# Reading an antibody interface with a DUF86 protein

The target is a bacterial DUF86 domain-containing protein. Its binding site is mostly helical, combining stretches near both ends of the chain with a few loop residues. The binder is an antibody Fv with a heavy and a light chain.

Target sequence: MTAFDRMLLAEKVAAVERHLSRVESRLPGEPAQFTPGTDSSDAVILHLWQAVQIVIDLALAACIHFKLGTPASYAEAFRLLADDGKLEKELAERLVLAAGFRNAVAHAYERLDMERVYRAARNGPADLRAFLGALAGKVRS

Starting design: VH: QVQLQESGPGLVKPSQTLSLTCSFSGFSLTRSWPGIGWIRQPSGKGLEWLAHIRGGNDKFYNPSLKSRLTISKDTSKNQVSLKITSVTAADTAVYFCAHSPSSYPKFQYWGQGTLVTVSS VL: DIQMTQSTSSLSASVGDRVTITCRASQSINNALNWYQQKPGKAVKLLIYYGFVLQSGVPSRFSGSGSGTDYTLTISSLQQEDFATYFCQQAYTSSSTFGQGTKLEIK

The two are predicted to dock like this:
């Protein structure tokens, strides 16, 4: 297993921030302007999905690094990190919900609730960034 | 390429309202999170954040100055304005505008600054 | 409101030195900490965000570390062009509070 260190974390944080910047530079100010099937809305969905995936992968790798076992799911990964004091419990539960967006996109893209997608894109980046900050504070330099 | 330029009156008398404009290019404020912040620096002193506006019309003000500050945008002109009422000598500073590309408040691109002197 | 303290206002050093600049927050800020460089006559430059991530185009001799309330900026081998004032800024809240600055001068 590759060592989970500050250099790897910096690369993944930069990647997440690039995706989140692309989400946030494309999301309209009003929910009614966020319509399905446009280049802009597809880019928002794709980049948010990519950011969530990297955060899930980091959570899984962090569990192994901190010797918390191999989680059976992303929900278990976030909860194990919270139980170990690496995340606040409320943040871990919001991340579990945010990662549900990633599953919805993967399984039912054509039937996405655009109001729900808009809220995930508007509110999710803050929780993803809080996760990155929490890990950054726990990883030895 | 992102560019920002501040403009202001140069000299303002005490008790008047200071009006500043940030003209920018290379991005737009029609989306939710890209934003413009205003930061000032009195001569020989540190940076003091004043206000921030996002394309989604979220506005944030320095709590100690909030009653005197008004930030607004004109997206059709690519401009952000800051007004500071009832100025005193303590408001003499170089004023910067800066662009934050996302909801994480990092000021990635800065203007060169414009000096405003409050003097009788 | 989160207060940011840079306890050293001025620091003298020579080219080639390793320099460390410190910043303390009045509460935990979860690594939401940025570092900026200011030189006379030049636009302010973002160096580091998230406490340790190097902004694109910034030389690798700059690094950031810390957690919770205590953060540091390190220059591993000081160059002539690094003489400047350095500011930390918390990015934990929307109020973007700055430290007072640390001026780095040639000895």
């Amino acid at each position: 297993m590759t060592a989970f260190d500050r250099m790897l974390l910096a690369e993944k944080v930069a990647a997440v921030e690039r995706h989140l910047s692309r989400v946030e530079s494309r999301l309209p100010g009003e929910p009614a302007q966020f319509t399905p099937g446009t280049d802009s809305s597809d880019a928002v969905i794709l980049h948010l999905w990519q950011a969530v995936q990297i955060v899930i992968d980091l959570a899984l790798a962090a569990c192994i690094h901190f010797k918390l076992g191999t989680p059976a799911s992303y929900a278990e990964a976030f909860r194990l990190l919270a139980d170990d004091g690496k995340l606040e419990k409320e943040l871990a539960e919001r991340l579990v919900l945010a990662a549900g967006f990633r599953n919805a996109v993967a399984h039912a893209y054509e039937r996405l609730d655009m109001e729900r997608v808009y809220r995930a894109a508007r509110n999710g980046p803050a929780d993803l960034r809080a996760f990155l900050g929490a890990l950054a504070g726990k990883v030895r330099s | 390429q992102v560019q920002l330029q501040e403009s202001g009156p140069g000299l303002v008398k005490p008790s008047q309202t200071l009006s500043l404009t940030c003209s920018f290019s290379g991005f737009s404020l029609t989306r939710s999170w890209p934003g413009i912040g205003w930061i000032r620096q009195p001569s020989g002193k540190g940076l003091e954040w004043l206000a921030h506006i996002r394309g989604g019309n979220d506005k944030f003000y320095n709590p100690s100055l909030k009653s005197r500050l008004t930030i607004s945008k004109d997206t059709s002109k690519n401009q952000v304005s800051l007004k500071i009422t009832s100025v005193t000598a303590a408001d003499t500073a170089v004023y910067f505008c800066a662009h934050s590309p996302s909801s994480y408040p990092k000021f990635q691109y800065w203007g060169q600054g414009t000096l405003v002197t409050v003097s009788s | 409101d989160i207060q940011m303290t840079q306890s050293t206002s001025s620091l003298s050093a020579s080219v080639g030195d390793r320099v460390t600049i410190t910043c303390r927050a009045s509460q935990s800020i979860n690594n939401a900490l940025n570092w900026y460089q200011q030189k006379p006559g030049k636009a302010v430059k973002l160096l580091i965000y998230y406490g340790f991530v190097l902004q694109s185009g910034v030389p690798s001799r700059f690094s950031g570390s810390g957690s919770g309330t205590d953060y540091t900026l390190t220059i591993s081998s000081l160059q002539q062009e690094d003489f400047a004032t350095y500011f930390c800024q918390q990015a934990y809240t929307s109020s973007s509070t700055f430290g007072q600055g640390t001026k780095l001068e040639i000895k």

Residues are numbered sequentially along each chain, not by an antibody convention. All structures and binding outcomes here come from computation, and none has been measured.

## Light Y50R

What happens when arginine replaces light Tyr50 in CDR-L2?

Result: Predicted binding is much weaker than for the starting design. Tyr50 rests against target Val13 and Arg129 and hydrogen-bonds to Glu17 and Arg129. The candidate has no reliable bound structure. Arginine might suit Glu17, but it probably pays for losing the ring and placing a positive charge beside Arg129.

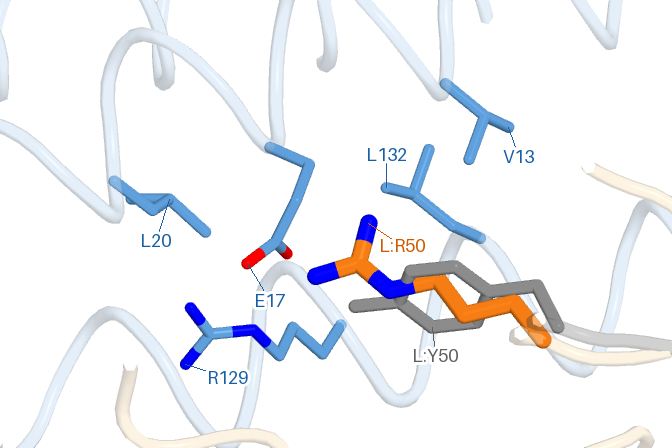
Light Y50R laid onto the earlier design's pose, with the old side chain gray, the new one orange, and target residues including Val13, Glu17 and Arg129 blue. Dashes in these pictures mark polar contacts in a single prediction; the description keeps to bonds found in a majority of the models.

## Light Y49A

How does the design fare with alanine at light Tyr49, a framework position?

Result: The candidate is far less likely to bind, by the model. Tyr49 lies against target Glu17, and the alanine version cannot be placed with confidence. A lone methyl group presumably leaves that surface uncovered.

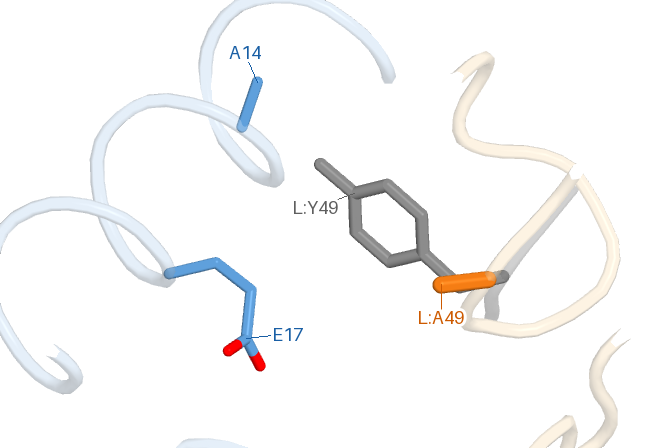
Light Y49A with target Ala14 and Glu17.

## Heavy R31T

What does threonine do in place of heavy Arg31 in CDR-H1?

Result: Predicted binding is stronger, and this candidate becomes the running best. Both residues sit against target Ser25, Arg26 and Leu27, but the hydrogen bond moves from the backbone of Arg26 to that of Ser25. A short, neutral side chain may fit better here because it avoids a like charge near Arg26.

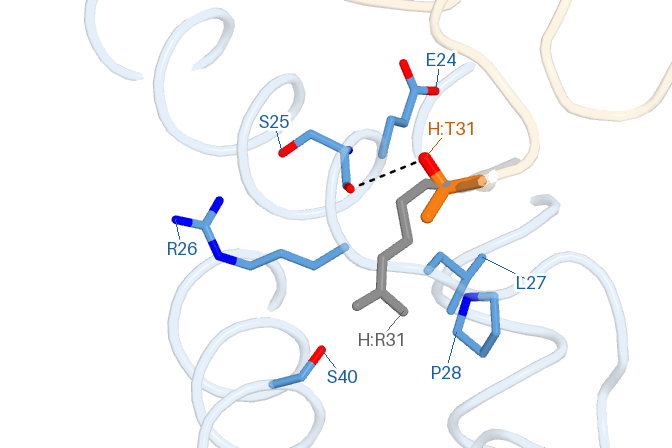
Heavy R31T with target Ser25, Arg26 and Leu27.

## Light N30S

What follows from shortening light Asn30 in CDR-L1 to serine?

Result: The predicted effect is strongly negative. Asn30 hydrogen-bonds to the backbone of target Ala130 and Ala134 and packs against Gly133, whereas serine only grazes Gly133. Light Tyr50 gains packing and a hydrogen bond with target Glu17 relative to the running best, apparently too little to offset the lost backbone bonds.

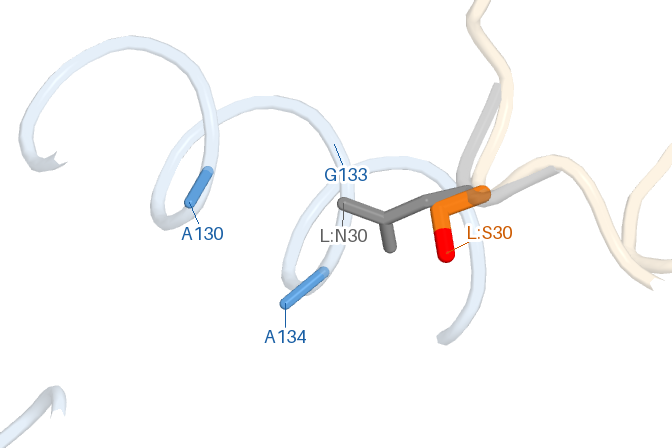
Light N30S with target Ala130, Gly133 and Ala134.

## Heavy Y104N

How does asparagine compare with heavy Tyr104 in CDR-H3?

Result: Predicted binding is about the same, so the running best keeps tyrosine. The ring leans on target Arg129, while asparagine instead touches Glu17 and hydrogen-bonds to it. One interaction seems to compensate for the other.

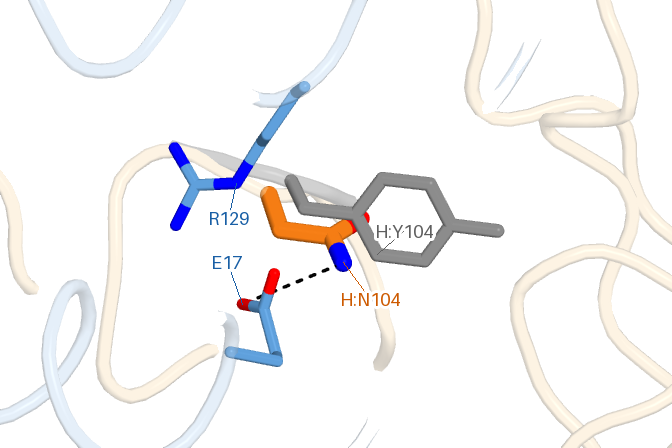
Heavy Y104N with target Glu17 and Arg129.

## Light N30Q

What if light Asn30 becomes glutamine, the same amide on a longer arm?

Result: The candidate is inferior by the score. Glutamine makes only faint contact with target Gly133 and Ala134, and the backbone hydrogen bonds disappear, although light Tyr50 again picks up target Glu17. Together with serine, this suggests that the position needs an amide at asparagine's reach.

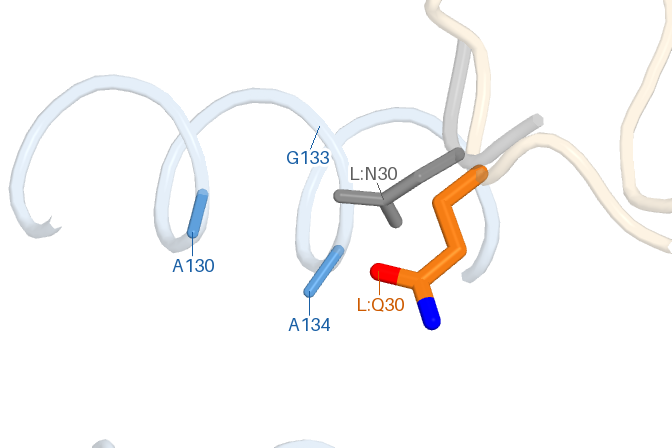
Light N30Q with target Ala130, Gly133 and Ala134.

## Light N31Y

What is the effect of tyrosine at the next CDR-L1 position, light Asn31?

Result: The mutation is predicted to destabilize the complex. Asn31 touches target Ala136. Tyrosine keeps that contact, adds Gly137 and Arg6, and hydrogen-bonds to Arg6. However, light Asn30 loses its bonds to the backbone of target Ala130 and Ala134, which probably costs more than the ring gains.

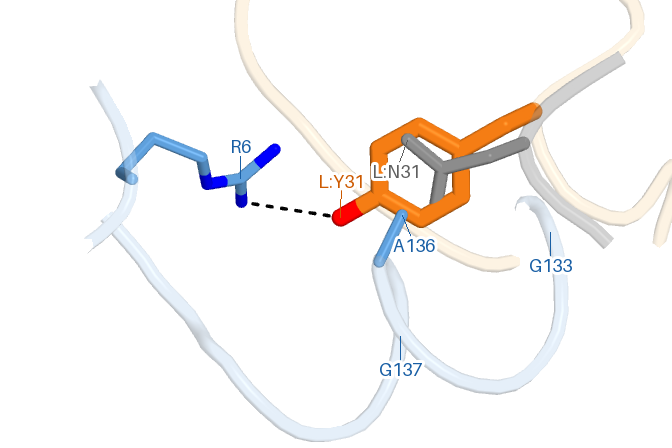
Light N31Y with target Arg6, Ala136 and Gly137.

## Light V53W

How does the interface respond to tryptophan at light Val53 in CDR-L2?

Result: Binding becomes much less likely, by the model. Valine nestles against target Val13 and Ala14, and no dependable pose emerges with tryptophan. The large indole probably lacks room against this helix.

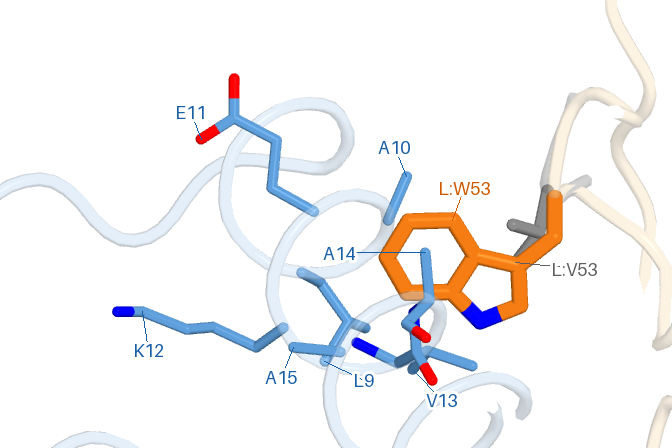
Light V53W laid onto the earlier design's pose, with target Ala10, Val13 and Ala14.

## Heavy S103R

What comes of exchanging heavy Ser103 in CDR-H3 for arginine?

Result: Predicted binding is far weaker. Ser103 hydrogen-bonds to target Glu24 through its backbone, and to Glu24 and Arg129 through its hydroxyl. The candidate's placement is uncertain, but a long cationic side chain could disrupt this network and repel Arg129.

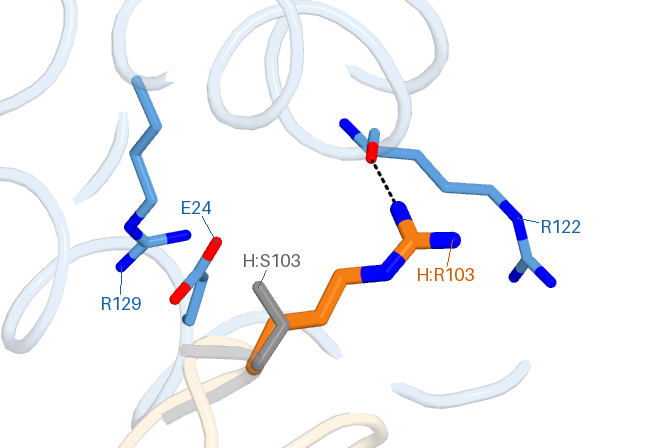
Heavy S103R with target Glu24, Arg122 and Arg129.

## Heavy S102Q

And if its neighbor, heavy Ser102, becomes glutamine?

Result: This candidate is far inferior by the score. Ser102 fits against target Ser21 while hydrogen-bonding to Glu17 and Arg129. The model settles on no trustworthy arrangement for glutamine, which is also polar but may be too long for the space.

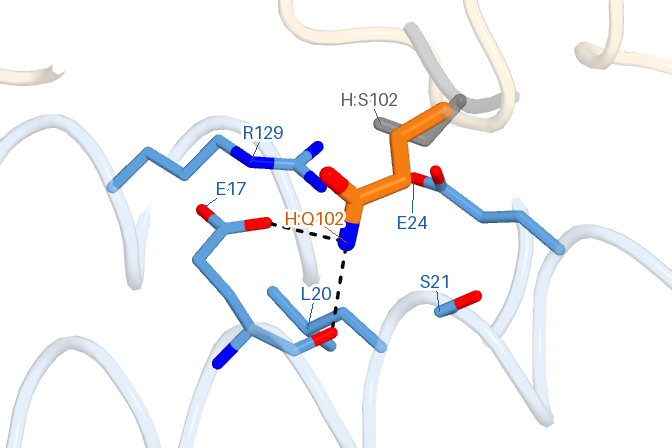
Heavy S102Q with target Glu17, Ser21 and Arg129.

## Heavy Y104D

How does negatively charged aspartate fare in place of heavy Tyr104?

Result: The mutation is predicted to destabilize the complex severely. Tyrosine packs against target Arg129, while aspartate's contacts cannot be assigned reliably. Since the similarly sized asparagine is tolerated and contacts target Glu17, repulsion from that glutamate is a likelier cause than loss of the ring.

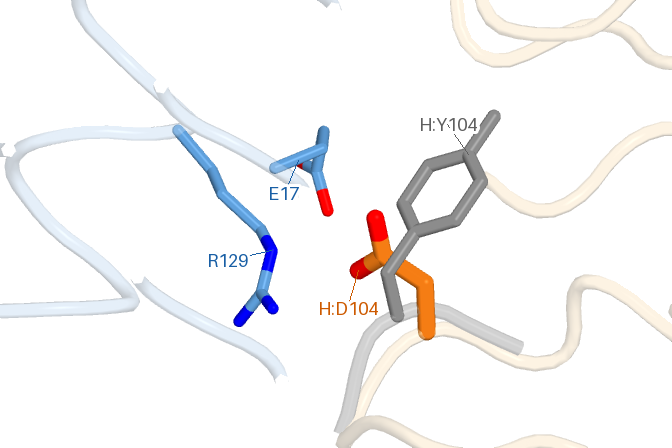
Heavy Y104D with target Glu17 and Arg129.

## Light F52I

What changes when isoleucine replaces light Phe52 in CDR-L2?

Result: The predicted effect is positive, and the mutation joins heavy R31T in the running best. Phenylalanine contacts target Arg6, Leu9, Ala10 and Ala136, and isoleucine trades Arg6 for Val139. Light Asn31 also gains contact with target Gly133, and light Tyr50 gains packing and a hydrogen bond with target Glu17. The branched side chain may suit this aliphatic patch and let its neighbors settle closer.

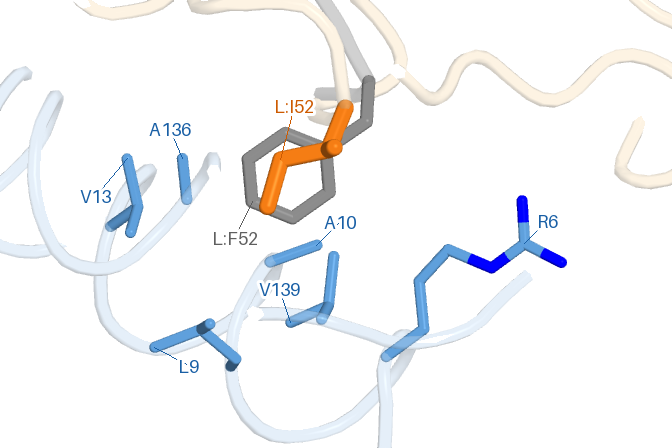
Light F52I with target Arg6, Leu9, Ala10, Ala136 and Val139.

## Heavy S103Y

What if heavy Ser103 becomes tyrosine, which carries its hydroxyl on a ring?

Result: By the model, the candidate is much less likely to bind. It yields no convincing complex. Tyrosine's hydroxyl probably lies too far out to reproduce serine's bonds to target Glu24 and Arg129, and its long, rigid side chain may be hard to accommodate.

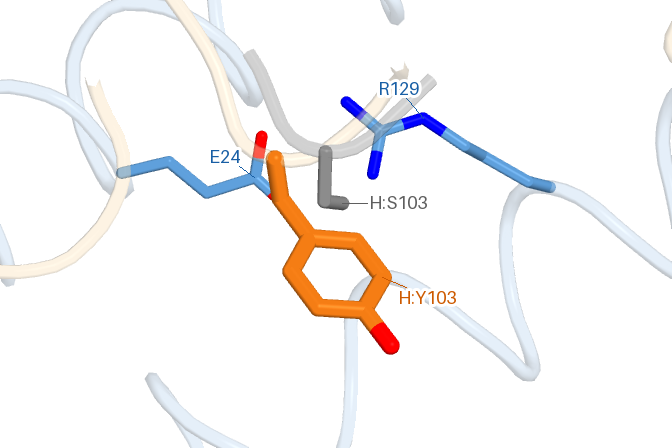
Heavy S103Y with target Glu24 and Arg129.

## Heavy W33G

What happens when heavy Trp33 in CDR-H1 gives way to glycine?

Result: The mutation is predicted to stabilize the complex and is carried into the running best. Tryptophan lies against target Glu24 and Arg122, whereas glycine forms a backbone-to-backbone hydrogen bond with Glu24. Heavy Thr31 and Ser32 also gain bonds to the Glu24 backbone, though Ser32 loses its bond to Arg122. Less bulk and more flexibility plausibly let the loop approach the target's main chain.

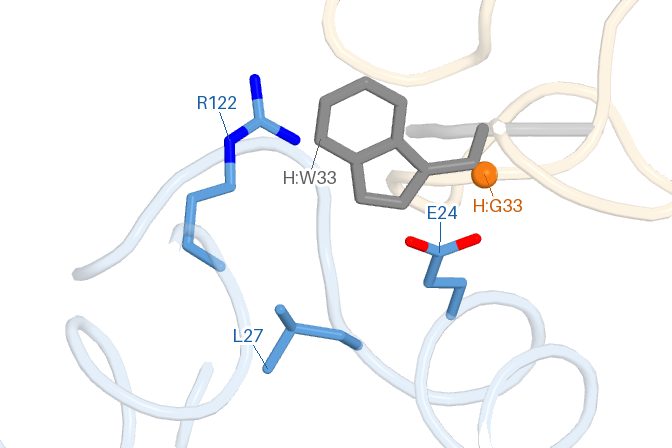
Heavy W33G with target Glu24, Leu27 and Arg122.

## Light V53D

How does aspartate, close to valine in size, do at light Val53?

Result: The predicted effect is large and negative. In the running best, valine covers target Ala10, Val13 and Ala14. The aspartate candidate's pose is unresolved, but burying a charge on this nonpolar patch is likely to be costly.

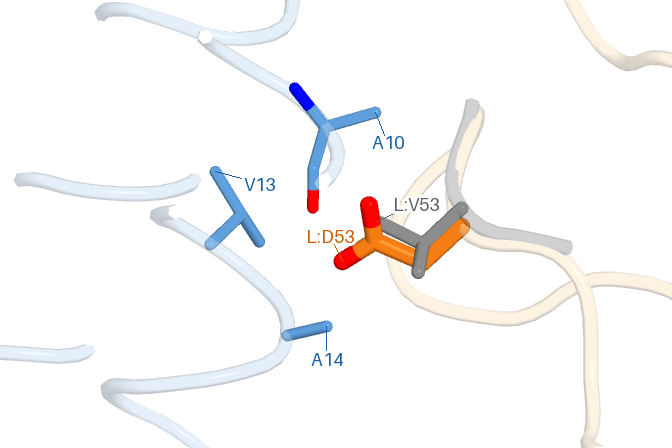
Light V53D laid onto the earlier design's pose, with target Ala10, Val13 and Ala14.

## Heavy S32H

What does histidine do at heavy Ser32 in CDR-H1?

Result: The candidate is about level by the score, and serine stays. Both residues pack against target Leu27 and Arg122 and form a backbone bond with Leu27. Histidine replaces serine's hydrogen bonds to Glu24 with packing and adds a bond to Arg122, seemingly an even trade.

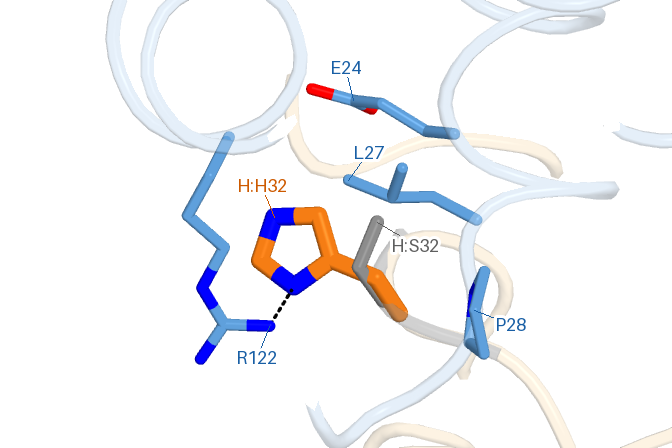
Heavy S32H with target Glu24, Leu27 and Arg122.

## Heavy S103H

How does histidine compare with heavy Ser103?

Result: Predicted binding is essentially unchanged, and the running best keeps serine. Histidine retains the backbone bond to target Glu24 and packs against it, but lacks the side-chain bonds to Glu24 and Arg129. Heavy Thr31 also loses its bond to target Glu24, and heavy Ser32 its contact with target Arg122. The contacts do not explain why these losses cost so little.

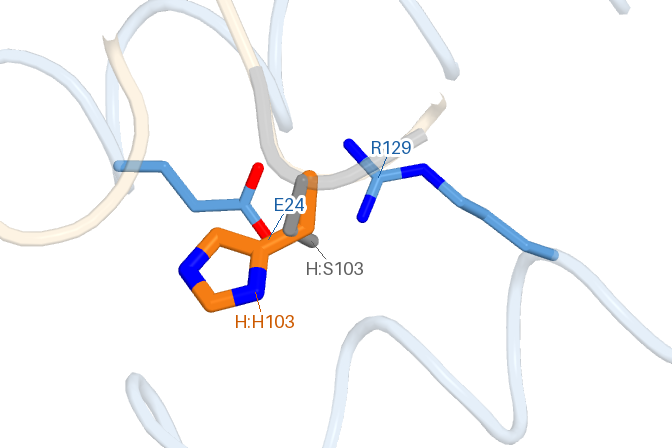
Heavy S103H with target Glu24 and Arg129.

## Heavy R31T/W33G with light F52I

The overall best design carries heavy R31T/W33G and light F52I, and its predicted binding is much stronger than that of the start.

Final design: VH: QVQLQESGPGLVKPSQTLSLTCSFSGFSLTTSGPGIGWIRQPSGKGLEWLAHIRGGNDKFYNPSLKSRLTISKDTSKNQVSLKITSVTAADTAVYFCAHSPSSYPKFQYWGQGTLVTVSS VL: DIQMTQSTSSLSASVGDRVTITCRASQSINNALNWYQQKPGKAVKLLIYYGIVLQSGVPSRFSGSGSGTDYTLTISSLQQEDFATYFCQQAYTSSSTFGQGTKLEIK

Its confidently modelled interface also includes a backbone bond between heavy Thr30 and target Gly29, and a salt bridge between heavy Asp58 and target Arg122. Heavy Pro34 rests on target Ser25, and light Ser67 on target Gly137.

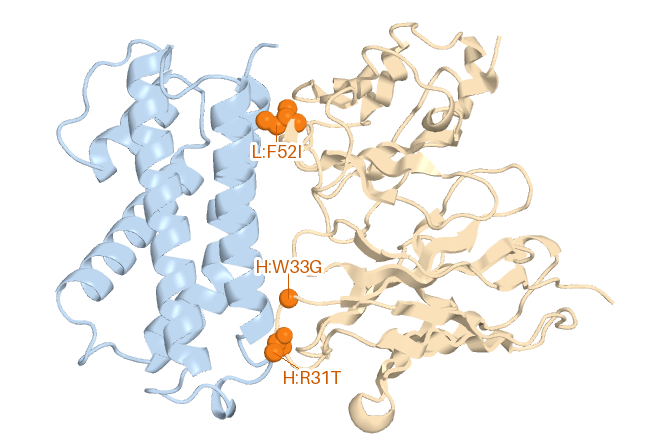
The whole final complex, with the target pale blue, the binder pale orange, and side chains that differ from the start as orange spheres.

## What this target wants from a binder

Along target Glu24 to Leu27, the predictions favor a CDR-H1 that hydrogen-bonds to the backbone, with threonine over arginine at heavy 31 and glycine over tryptophan at heavy 33. Heavy 32 accepts serine or histidine.

Around the charged target residues Glu17, Glu24 and Arg129, they favor tyrosines at light 49 and 50 and serine at heavy 102. Heavy 103 takes serine or histidine, but not the longer arginine or tyrosine. Heavy 104 takes neutral tyrosine or asparagine, but not aspartate.

On the nonpolar surface of target Ala10, Val13, Ala14, Ala136 and Val139, the predictions prefer branched hydrophobic side chains: isoleucine at light 52 and valine at light 53, where tryptophan's bulk and aspartate's charge are best avoided. They also favor keeping light Asn30 bonded to the target backbone, which argues against changing its length or replacing light Asn31 with tyrosine.